# Substitutions in a nanobody against a bacterial disulfide isomerase

The target is a disulfide isomerase/thiol-disulfide oxidase from Gammaproteobacteria, or possibly one domain of it: MWQKMEKASWILDGKKDAPVVLYVFADPFCPYCKQFWQQARPWVESGKVQLRTLLVGVIKPESPATAAAILAAKDPAKTWHDYEASAGKMKLEVPAFIPRRR

The starting binder is a 121-residue nanobody: QVQLVESGGGLVQAGGSLRLSCAASGRISSIYLEGWFRQAPGKEREFVAVVSSSDGYTDYAHSVKGRFTISRDNAKNTVYLQMNSLKPEDTAVYYCAVTGSGPDAPLGSYWGQGTQVTVSS

Co-folded model of the target and the binder:
Amino acid sequence: MWQKMEKASWILDGKKDAPVVLYVFADPFCPYCKQFWQQARPWVESGKVQLRTLLVGVIKPESPATAAAILAAKDPAKTWHDYEASAGKMKLEVPAFIPRRR
Amino acid sequence: QVQLVESGGGLVQAGGSLRLSCAASGRISSIYLEGWFRQAPGKEREFVAVVSSSDGYTDYAHSVKGRFTISRDNAKNTVYLQMNSLKPEDTAVYYCAVTGSGPDAPLGSYWGQGTQVTVSS
Repeated sequence: MWQKMEKASWILDGKKDAPVVLYVFADPFCPYCKQFWQQARPWVESGKVQLRTLLVGVIKPESPATAAAILAAKDPAKTWHDYEASAGKMKLEVPAFIPRRR
Repeated sequence: QVQLVESGGGLVQAGGSLRLSCAASGRISSIYLEGWFRQAPGKEREFVAVVSSSDGYTDYAHSVKGRFTISRDNAKNTVYLQMNSLKPEDTAVYYCAVTGSGPDAPLGSYWGQGTQVTVSS
């Protein structure tokens, strides 16, 4: 059973009070997004940078349902973190198929 | 520095149309995702539309489906947002964004300066 996240436009990664704010535009199957996420860990973990991730679903047929599963999770921030840390191998409860549009 | 340049904003009556354009400089040579986001006063930046650079698939925020269309002109390296049936709640600063990299641009998300769209009742 999954729920959509009703009010958040973006997922926080890091401390809310970190002085540098970066908006990140990502898809769960975007390889560049995973590479960037890894490269950002020292900045985020130091408390200097917060990432505000705007998650979308267009790269693969699985992207919409995967993005929805992350956003509907009990803790989307932790779910996104664990998903990216696993290089996308973490198993998610995926909702009904949501096709990409042309 | 890497620059995206938005244009096409302005004042329009409710029910009207605007077409936003976003031209990327040549400094971003590897683009993976392209999209439009908006931020109204006192609100958080929110997703509007996205297109995959590899195969042209799109997605839209529910609030704009059927009214807005994202498209690309690959020859001009330009992405567009056609906004039809505009409503006062569409009033915001609209930003284009890409996820990509280039020779002098580290991998990341790059944002334009924003263009104001104001929809009057």

Residues are numbered sequentially along each chain, not by an antibody scheme. All structures and binding outcomes here come from computation, not measurement.

The site centres on a target strand carrying Y23, V24 and F25, with L54 nearby. Around it lie a hydrophobic loop bearing V56, V58 and I59, and the C30-P31-Y32-C33 motif, which leads into a helix. The nanobody meets the strand mainly with its framework and CDR3, the loop mainly with CDR2, and the motif with CDR1. Its CDR2 also reaches the target's arginine tail, R100 to R102. Each candidate is built on the working design, the best one so far.

## S109T

With S109T, predicted affinity holds about level. In CDR3, S109 lies against target V24 and hydrogen-bonds to the backbone of F25. Threonine adds only a methyl group, yet the nanobody is modelled in a different pose, with T109 hydrogen-bonding to target Q39. The similar outcome therefore does not show that threonine fits the serine's site. The working design is unchanged.

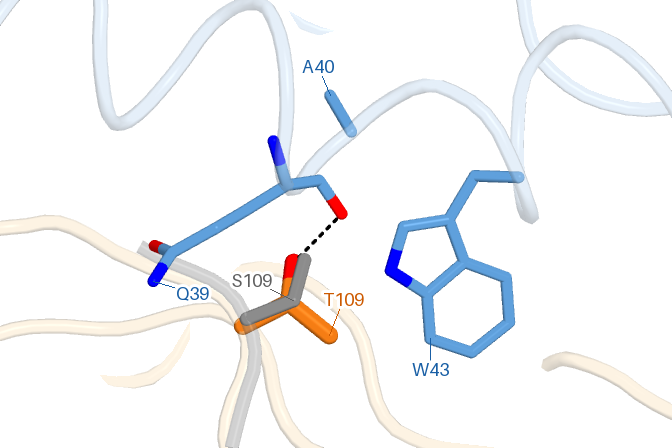
S109T near target Q39, A40 and W43, with the old binder laid onto the new pose, the old side chain gray, the new one orange and target residues blue. The close-ups each come from a single predicted structure, whose polar contacts are dashed; the text counts only contacts that most of the models share.

## S109W

S109W is a predicted loss for binding. The variant cannot be placed reliably on the target, so its contacts are unknown. An indole is probably too large for a position where serine approaches the target backbone closely enough to hydrogen-bond. Serine stays.

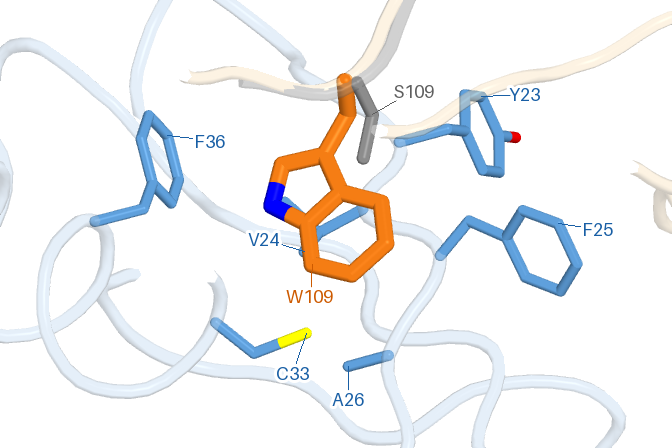
S109W laid onto the earlier pose, beside target V24, F25 and F36.

## D55Q/D59Y

Against the target, the D55Q/D59Y variant is predicted to perform far worse than the working design. Binder D55 forms a salt bridge with target R100, while D59 only grazes target G57 and V58. The variant has no dependable pose. Losing the charge pair or adding a bulky ring could be responsible, and this candidate cannot separate the two. Neither is kept.

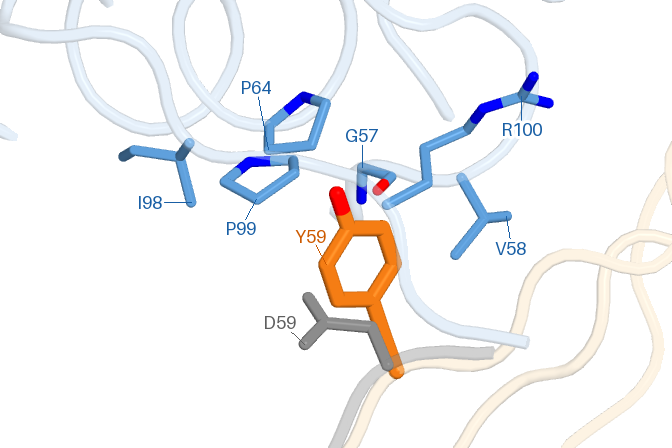
D59Y laid onto the earlier pose, near target G57, V58 and R100.

## Y32R

What Y32R does is reduce predicted binding. The binder's Y32 rests on target C30, P31, Y32 and I59, a largely nonpolar patch well suited to a flat ring. Arginine yields no convincing complex, plausibly because a flexible, charged chain covers that surface poorly. Tyrosine remains.

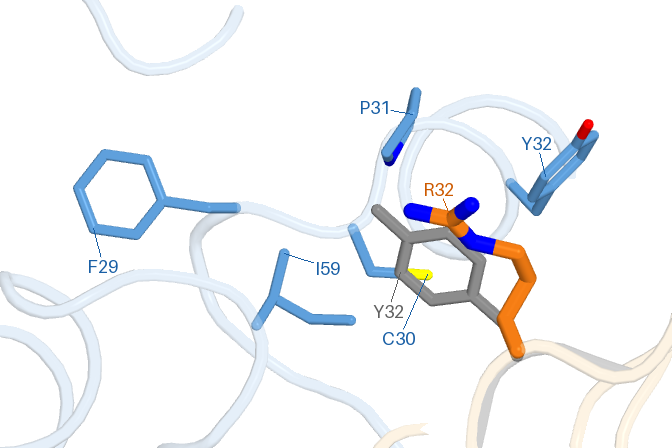
Binder Y32R with target C30, P31, Y32 and I59.

## D55N

As a result of D55N, computed affinity decreases. Asparagine keeps the shape of aspartate without the charge that pairs with target R100, and the pose becomes uncertain. This suggests that the salt bridge matters in the current arrangement, and D55 is retained.

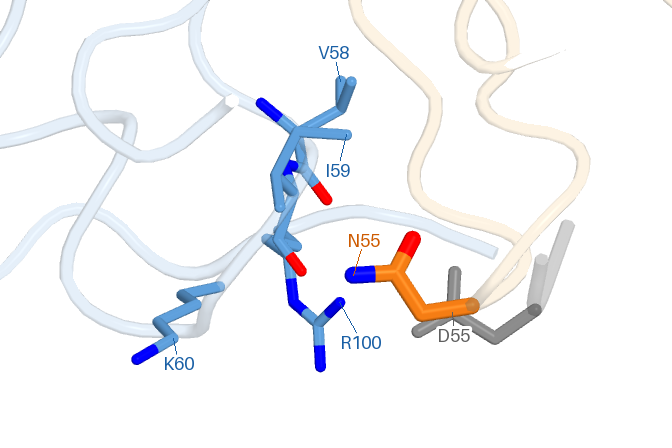
D55N laid onto the earlier pose, near target K60 and R100.

## S52N

S52N is essentially binding-neutral in the prediction. Binder S52 touches target V58, and asparagine keeps that contact while adding a hydrogen bond to the V58 backbone. The bond may only repay the cost of stripping water from the amide. The substitution is not carried forward.

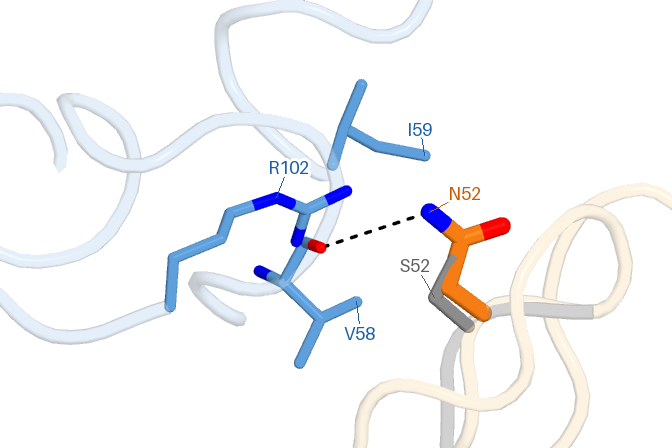
S52N with target V58, I59 and R102.

## D55Y

The D55Y variant is predicted to bind less well than the working design. Tyrosine cannot replace the salt bridge to target R100, and no reliable pose emerges. Since a small amide and a large ring both fall short, the missing charge is the simplest explanation. Aspartate stays.

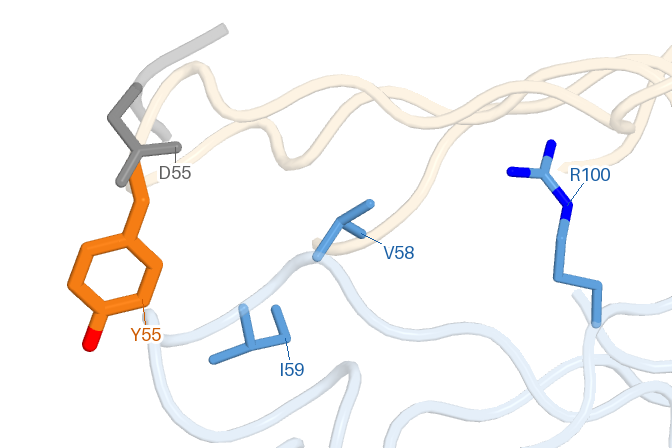
D55Y with target V58, I59 and R100.

## G35V

The effect of G35V is to weaken modelled binding. Binder G35 only brushes target F25, which might suggest a gap to fill, but with valine the nanobody finds no well-defined placement. The absence of a side chain may be what leaves room for the F25 ring. Glycine is kept.

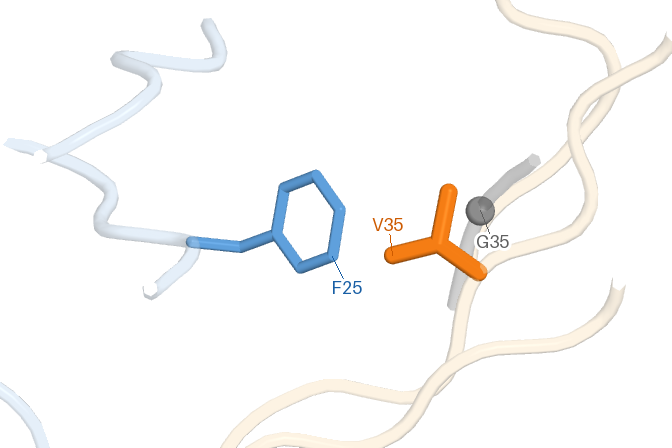
G35V beside target F25.

## G35K

With G35K, predicted affinity drops sharply. Again there is no trustworthy pose. Lysine would presumably crowd target F25 as valine might, and also bury a charge in nonpolar surroundings, which could account for the larger loss. The starting sequence remains the working design.

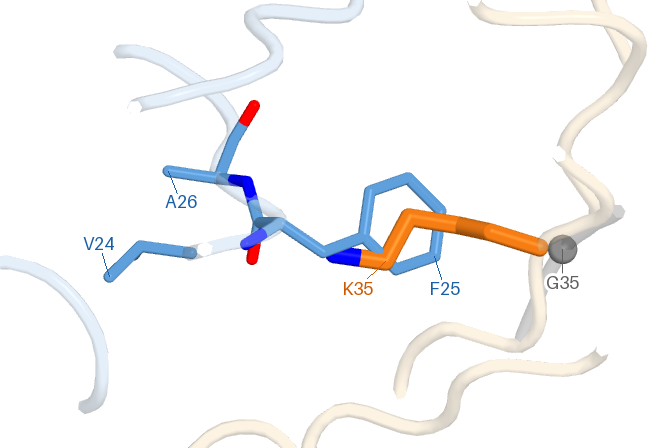
G35K laid onto the earlier pose, beside target V24, F25 and A26.

## Y57R

Y57R is a predicted gain for binding. Binder Y57 lies along target R100, R101 and R102, whereas arginine sits against P61 in the target loop. Elsewhere, binder R45 gains a backbone hydrogen bond with target S9. A positive side chain is a poor partner for the arginine tail, and its long aliphatic stem may find a better seat on the proline ring. Y57R enters the working design.

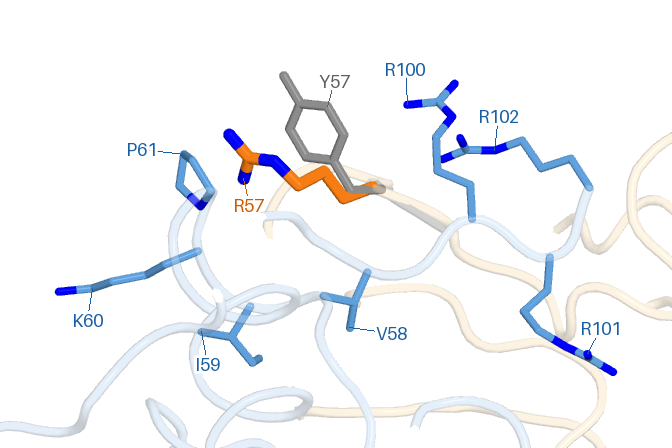
Y57R with target V58 to P61 and R100 to R102.

## R57V/A97I

The R57V/A97I variant fares far worse than the working design in the prediction. Beforehand, binder R57 contacts target P61 and binder A97 contacts target F25; afterwards, the pose is unresolved. Valine may be too short to reach the loop, or isoleucine too large beside F25, but neither can be blamed individually. Both are dropped.

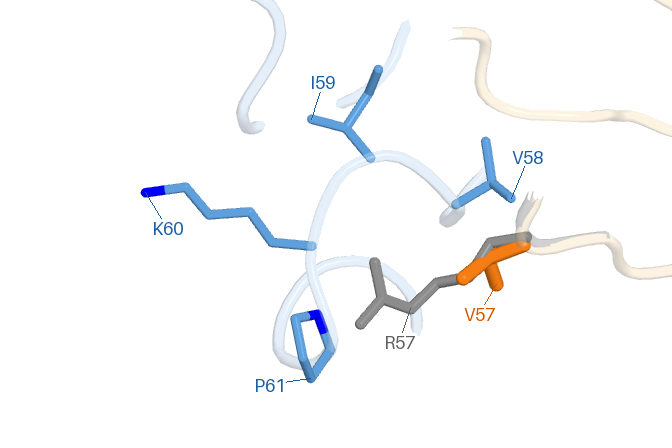
R57V laid onto the earlier pose, near target V58, I59, K60 and P61.

## L107P

What L107P does is boost predicted binding. In CDR3, leucine touches target Y32, Q35 and F36, and proline keeps only Y32 and Q35. CDR1, however, picks up contacts: binder S30 with target Y32, binder Y32 with target I59, and binder L33 with target V56. Proline restricts the backbone and may hold CDR3 in a shape that lets CDR1 settle closer. It is carried forward with Y57R.

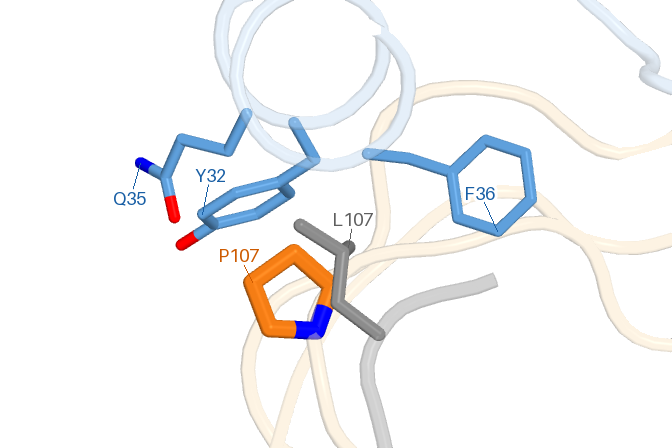
L107P against target Y32, Q35 and F36.

## L33I/S109N

As a result of L33I/S109N, computed affinity increases. At binder position 33, isoleucine keeps target F25 and I59, gives up A26, D27 and V56, and adds V58. N109 preserves the serine's contact with target V24 and its hydrogen bond to the F25 backbone, and now also leans on F25.

The neighbours adjust too. Binder E44 gains a hydrogen bond to target Y23, and binder T99 trades its bond to the F25 backbone for packing against target C30 and Y32. Binder V50 leaves target F25, and binder W111 leaves target L54. The benefit cannot be assigned to either substitution alone, and both join the working design.

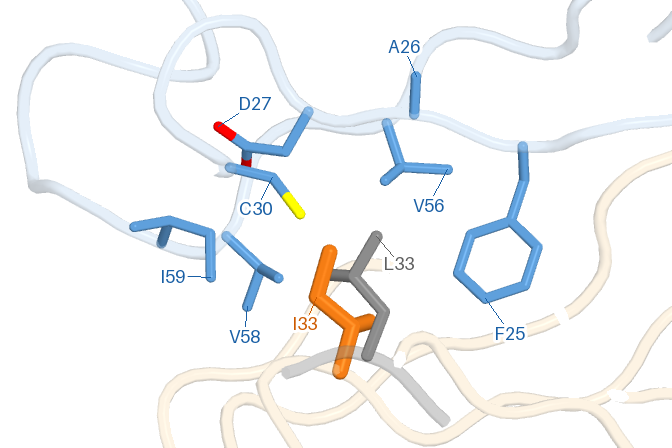
L33I among target F25, A26, D27, V56, V58 and I59.

## D55G

D55G is a gain for modelled binding. By this stage D55 no longer holds its salt bridge to target R100, and neither it nor glycine makes a persistent target contact. That may be why replacing it now has a different result from D55N or D55Y. Binder I33 gains a contact with target C30, and glycine might ease the CDR2 turn, but the local contacts do not explain the improvement. G55 is kept.

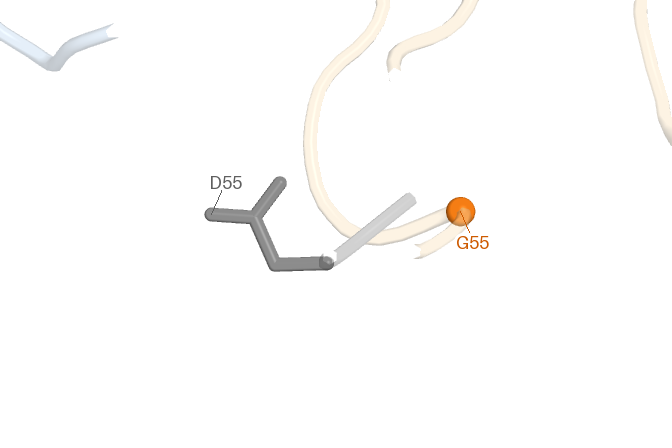
D55G, with the old binder laid onto the new pose and no target residue close enough to draw.

## G108M

Against the target, the G108M variant is expected to perform worse than the working design. Binder G108 barely reaches target Y32 and F36. Methionine makes real contact with F36, but binder T99 loses target C30, so the added bulk may nudge CDR3 away from the cysteine motif. Glycine stays.

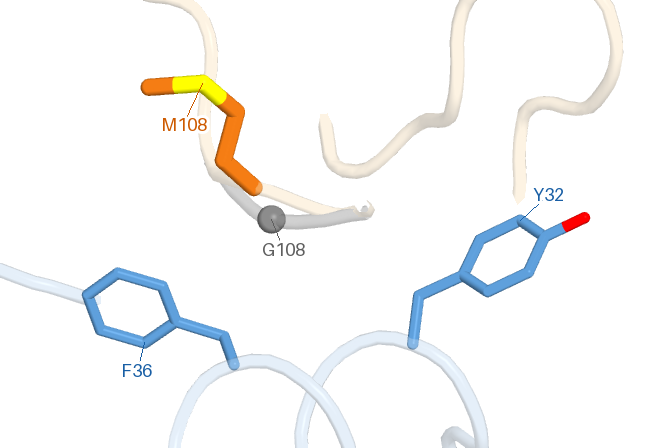
G108M with target Y32 and F36.

## Y32F

The effect of Y32F is to lower predicted binding. Phenylalanine still covers target P31, Y32 and I59, but no longer reaches C30. The tyrosine hydroxyl seems to provide useful reach, although no hydrogen bond is modelled for it. The binder keeps Y32.

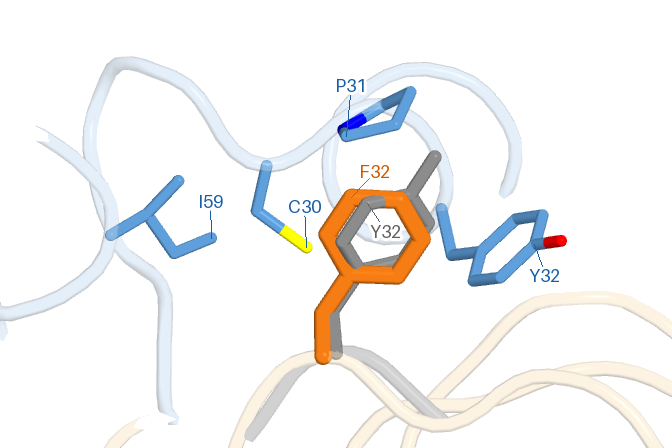
Binder Y32F with target C30, P31, Y32 and I59.

## G108V

With G108V, computed affinity falls steeply. Where glycine skims target Y32 and F36, valine skims only F36. Binder T99 loses target C30 and Y32, and binder Y32 loses target I59, although binder W111 gains target Y23. Branching next to the backbone may distort CDR3 more than flexible methionine does. The candidate is set aside.

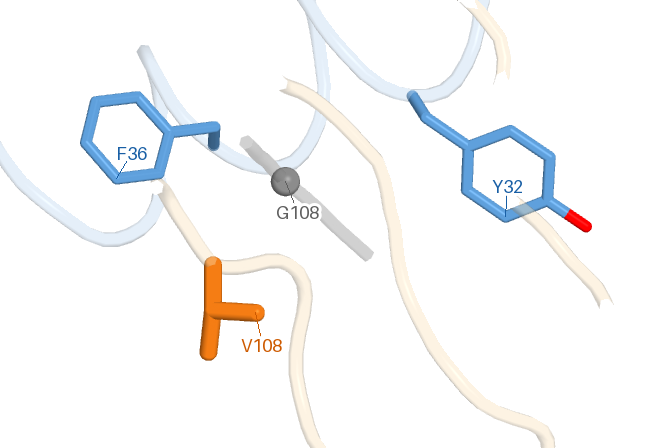
G108V with target Y32 and F36.

## A97S

A97S is a large predicted loss for binding. Serine touches target F25 just as alanine does, and binder W111 gains target Y23, so the contacts do not account for the drop. One possibility is the cost of burying an unpaired hydroxyl against the aromatic ring. Alanine is retained.

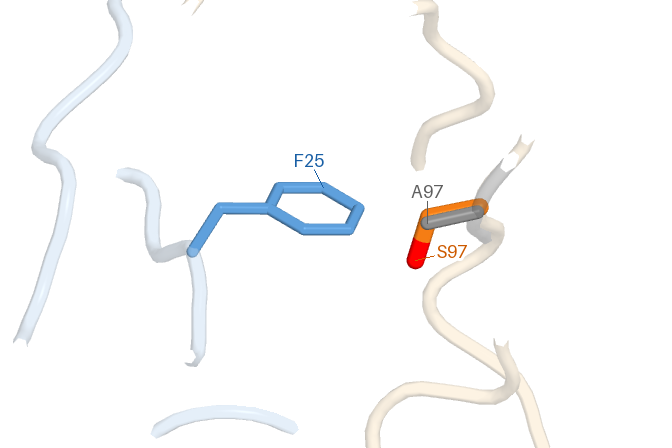
A97S beside target F25.

## The resulting design

The best design overall is L33I/D55G/Y57R/L107P/S109N: QVQLVESGGGLVQAGGSLRLSCAASGRISSIYIEGWFRQAPGKEREFVAVVSSSGGRTDYAHSVKGRFTISRDNAKNTVYLQMNSLKPEDTAVYYCAVTGSGPDAPPGNYWGQGTQVTVSS

It is predicted to bind far better than the starting nanobody, and its interface is modelled with confidence.

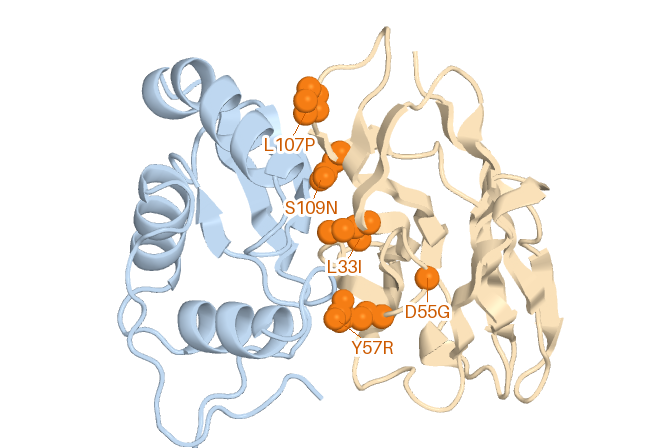
The final complex, with the target pale blue, the binder pale orange and side chains that differ from the start as orange spheres.

## What this target wants from a binder

The predictions favor a close, mostly nonpolar enclosure for target F25, formed by binder I33, F37, A97, T99, N109 and W111. Position 97 does best small and nonpolar, and nearby position 35 as glycine. At 109, serine or asparagine can hydrogen-bond to the target strand's backbone, whereas tryptophan is disfavored. At the edge, binder E44 makes polar contacts with target W10, Y23 and R52, though no candidate tests their importance.

Over the cysteine motif and helix, the favored binder residues are tyrosine at 32, proline at 107 and glycine at 108. Contact with target C30 is worth watching, since it grows in some improved candidates and shrinks in several poorer ones. Along the target loop from V56 to P61, binder F47, V50 and S52 cover the valines, and arginine is preferred to tyrosine at 57, where it ends up hydrogen-bonded to the backbone of target I59. Binder position 55 depends on context: aspartate beats the tested alternatives while it pairs with target R100, and glycine does better once that pairing is gone.

The predictions argue against adding bulk at binder G35 or G108, placing a hydroxyl at 97, or exchanging binder Y32 for arginine or even phenylalanine. They also give little reason to pursue a new local contact at the expense of the packing around target F25 and C30.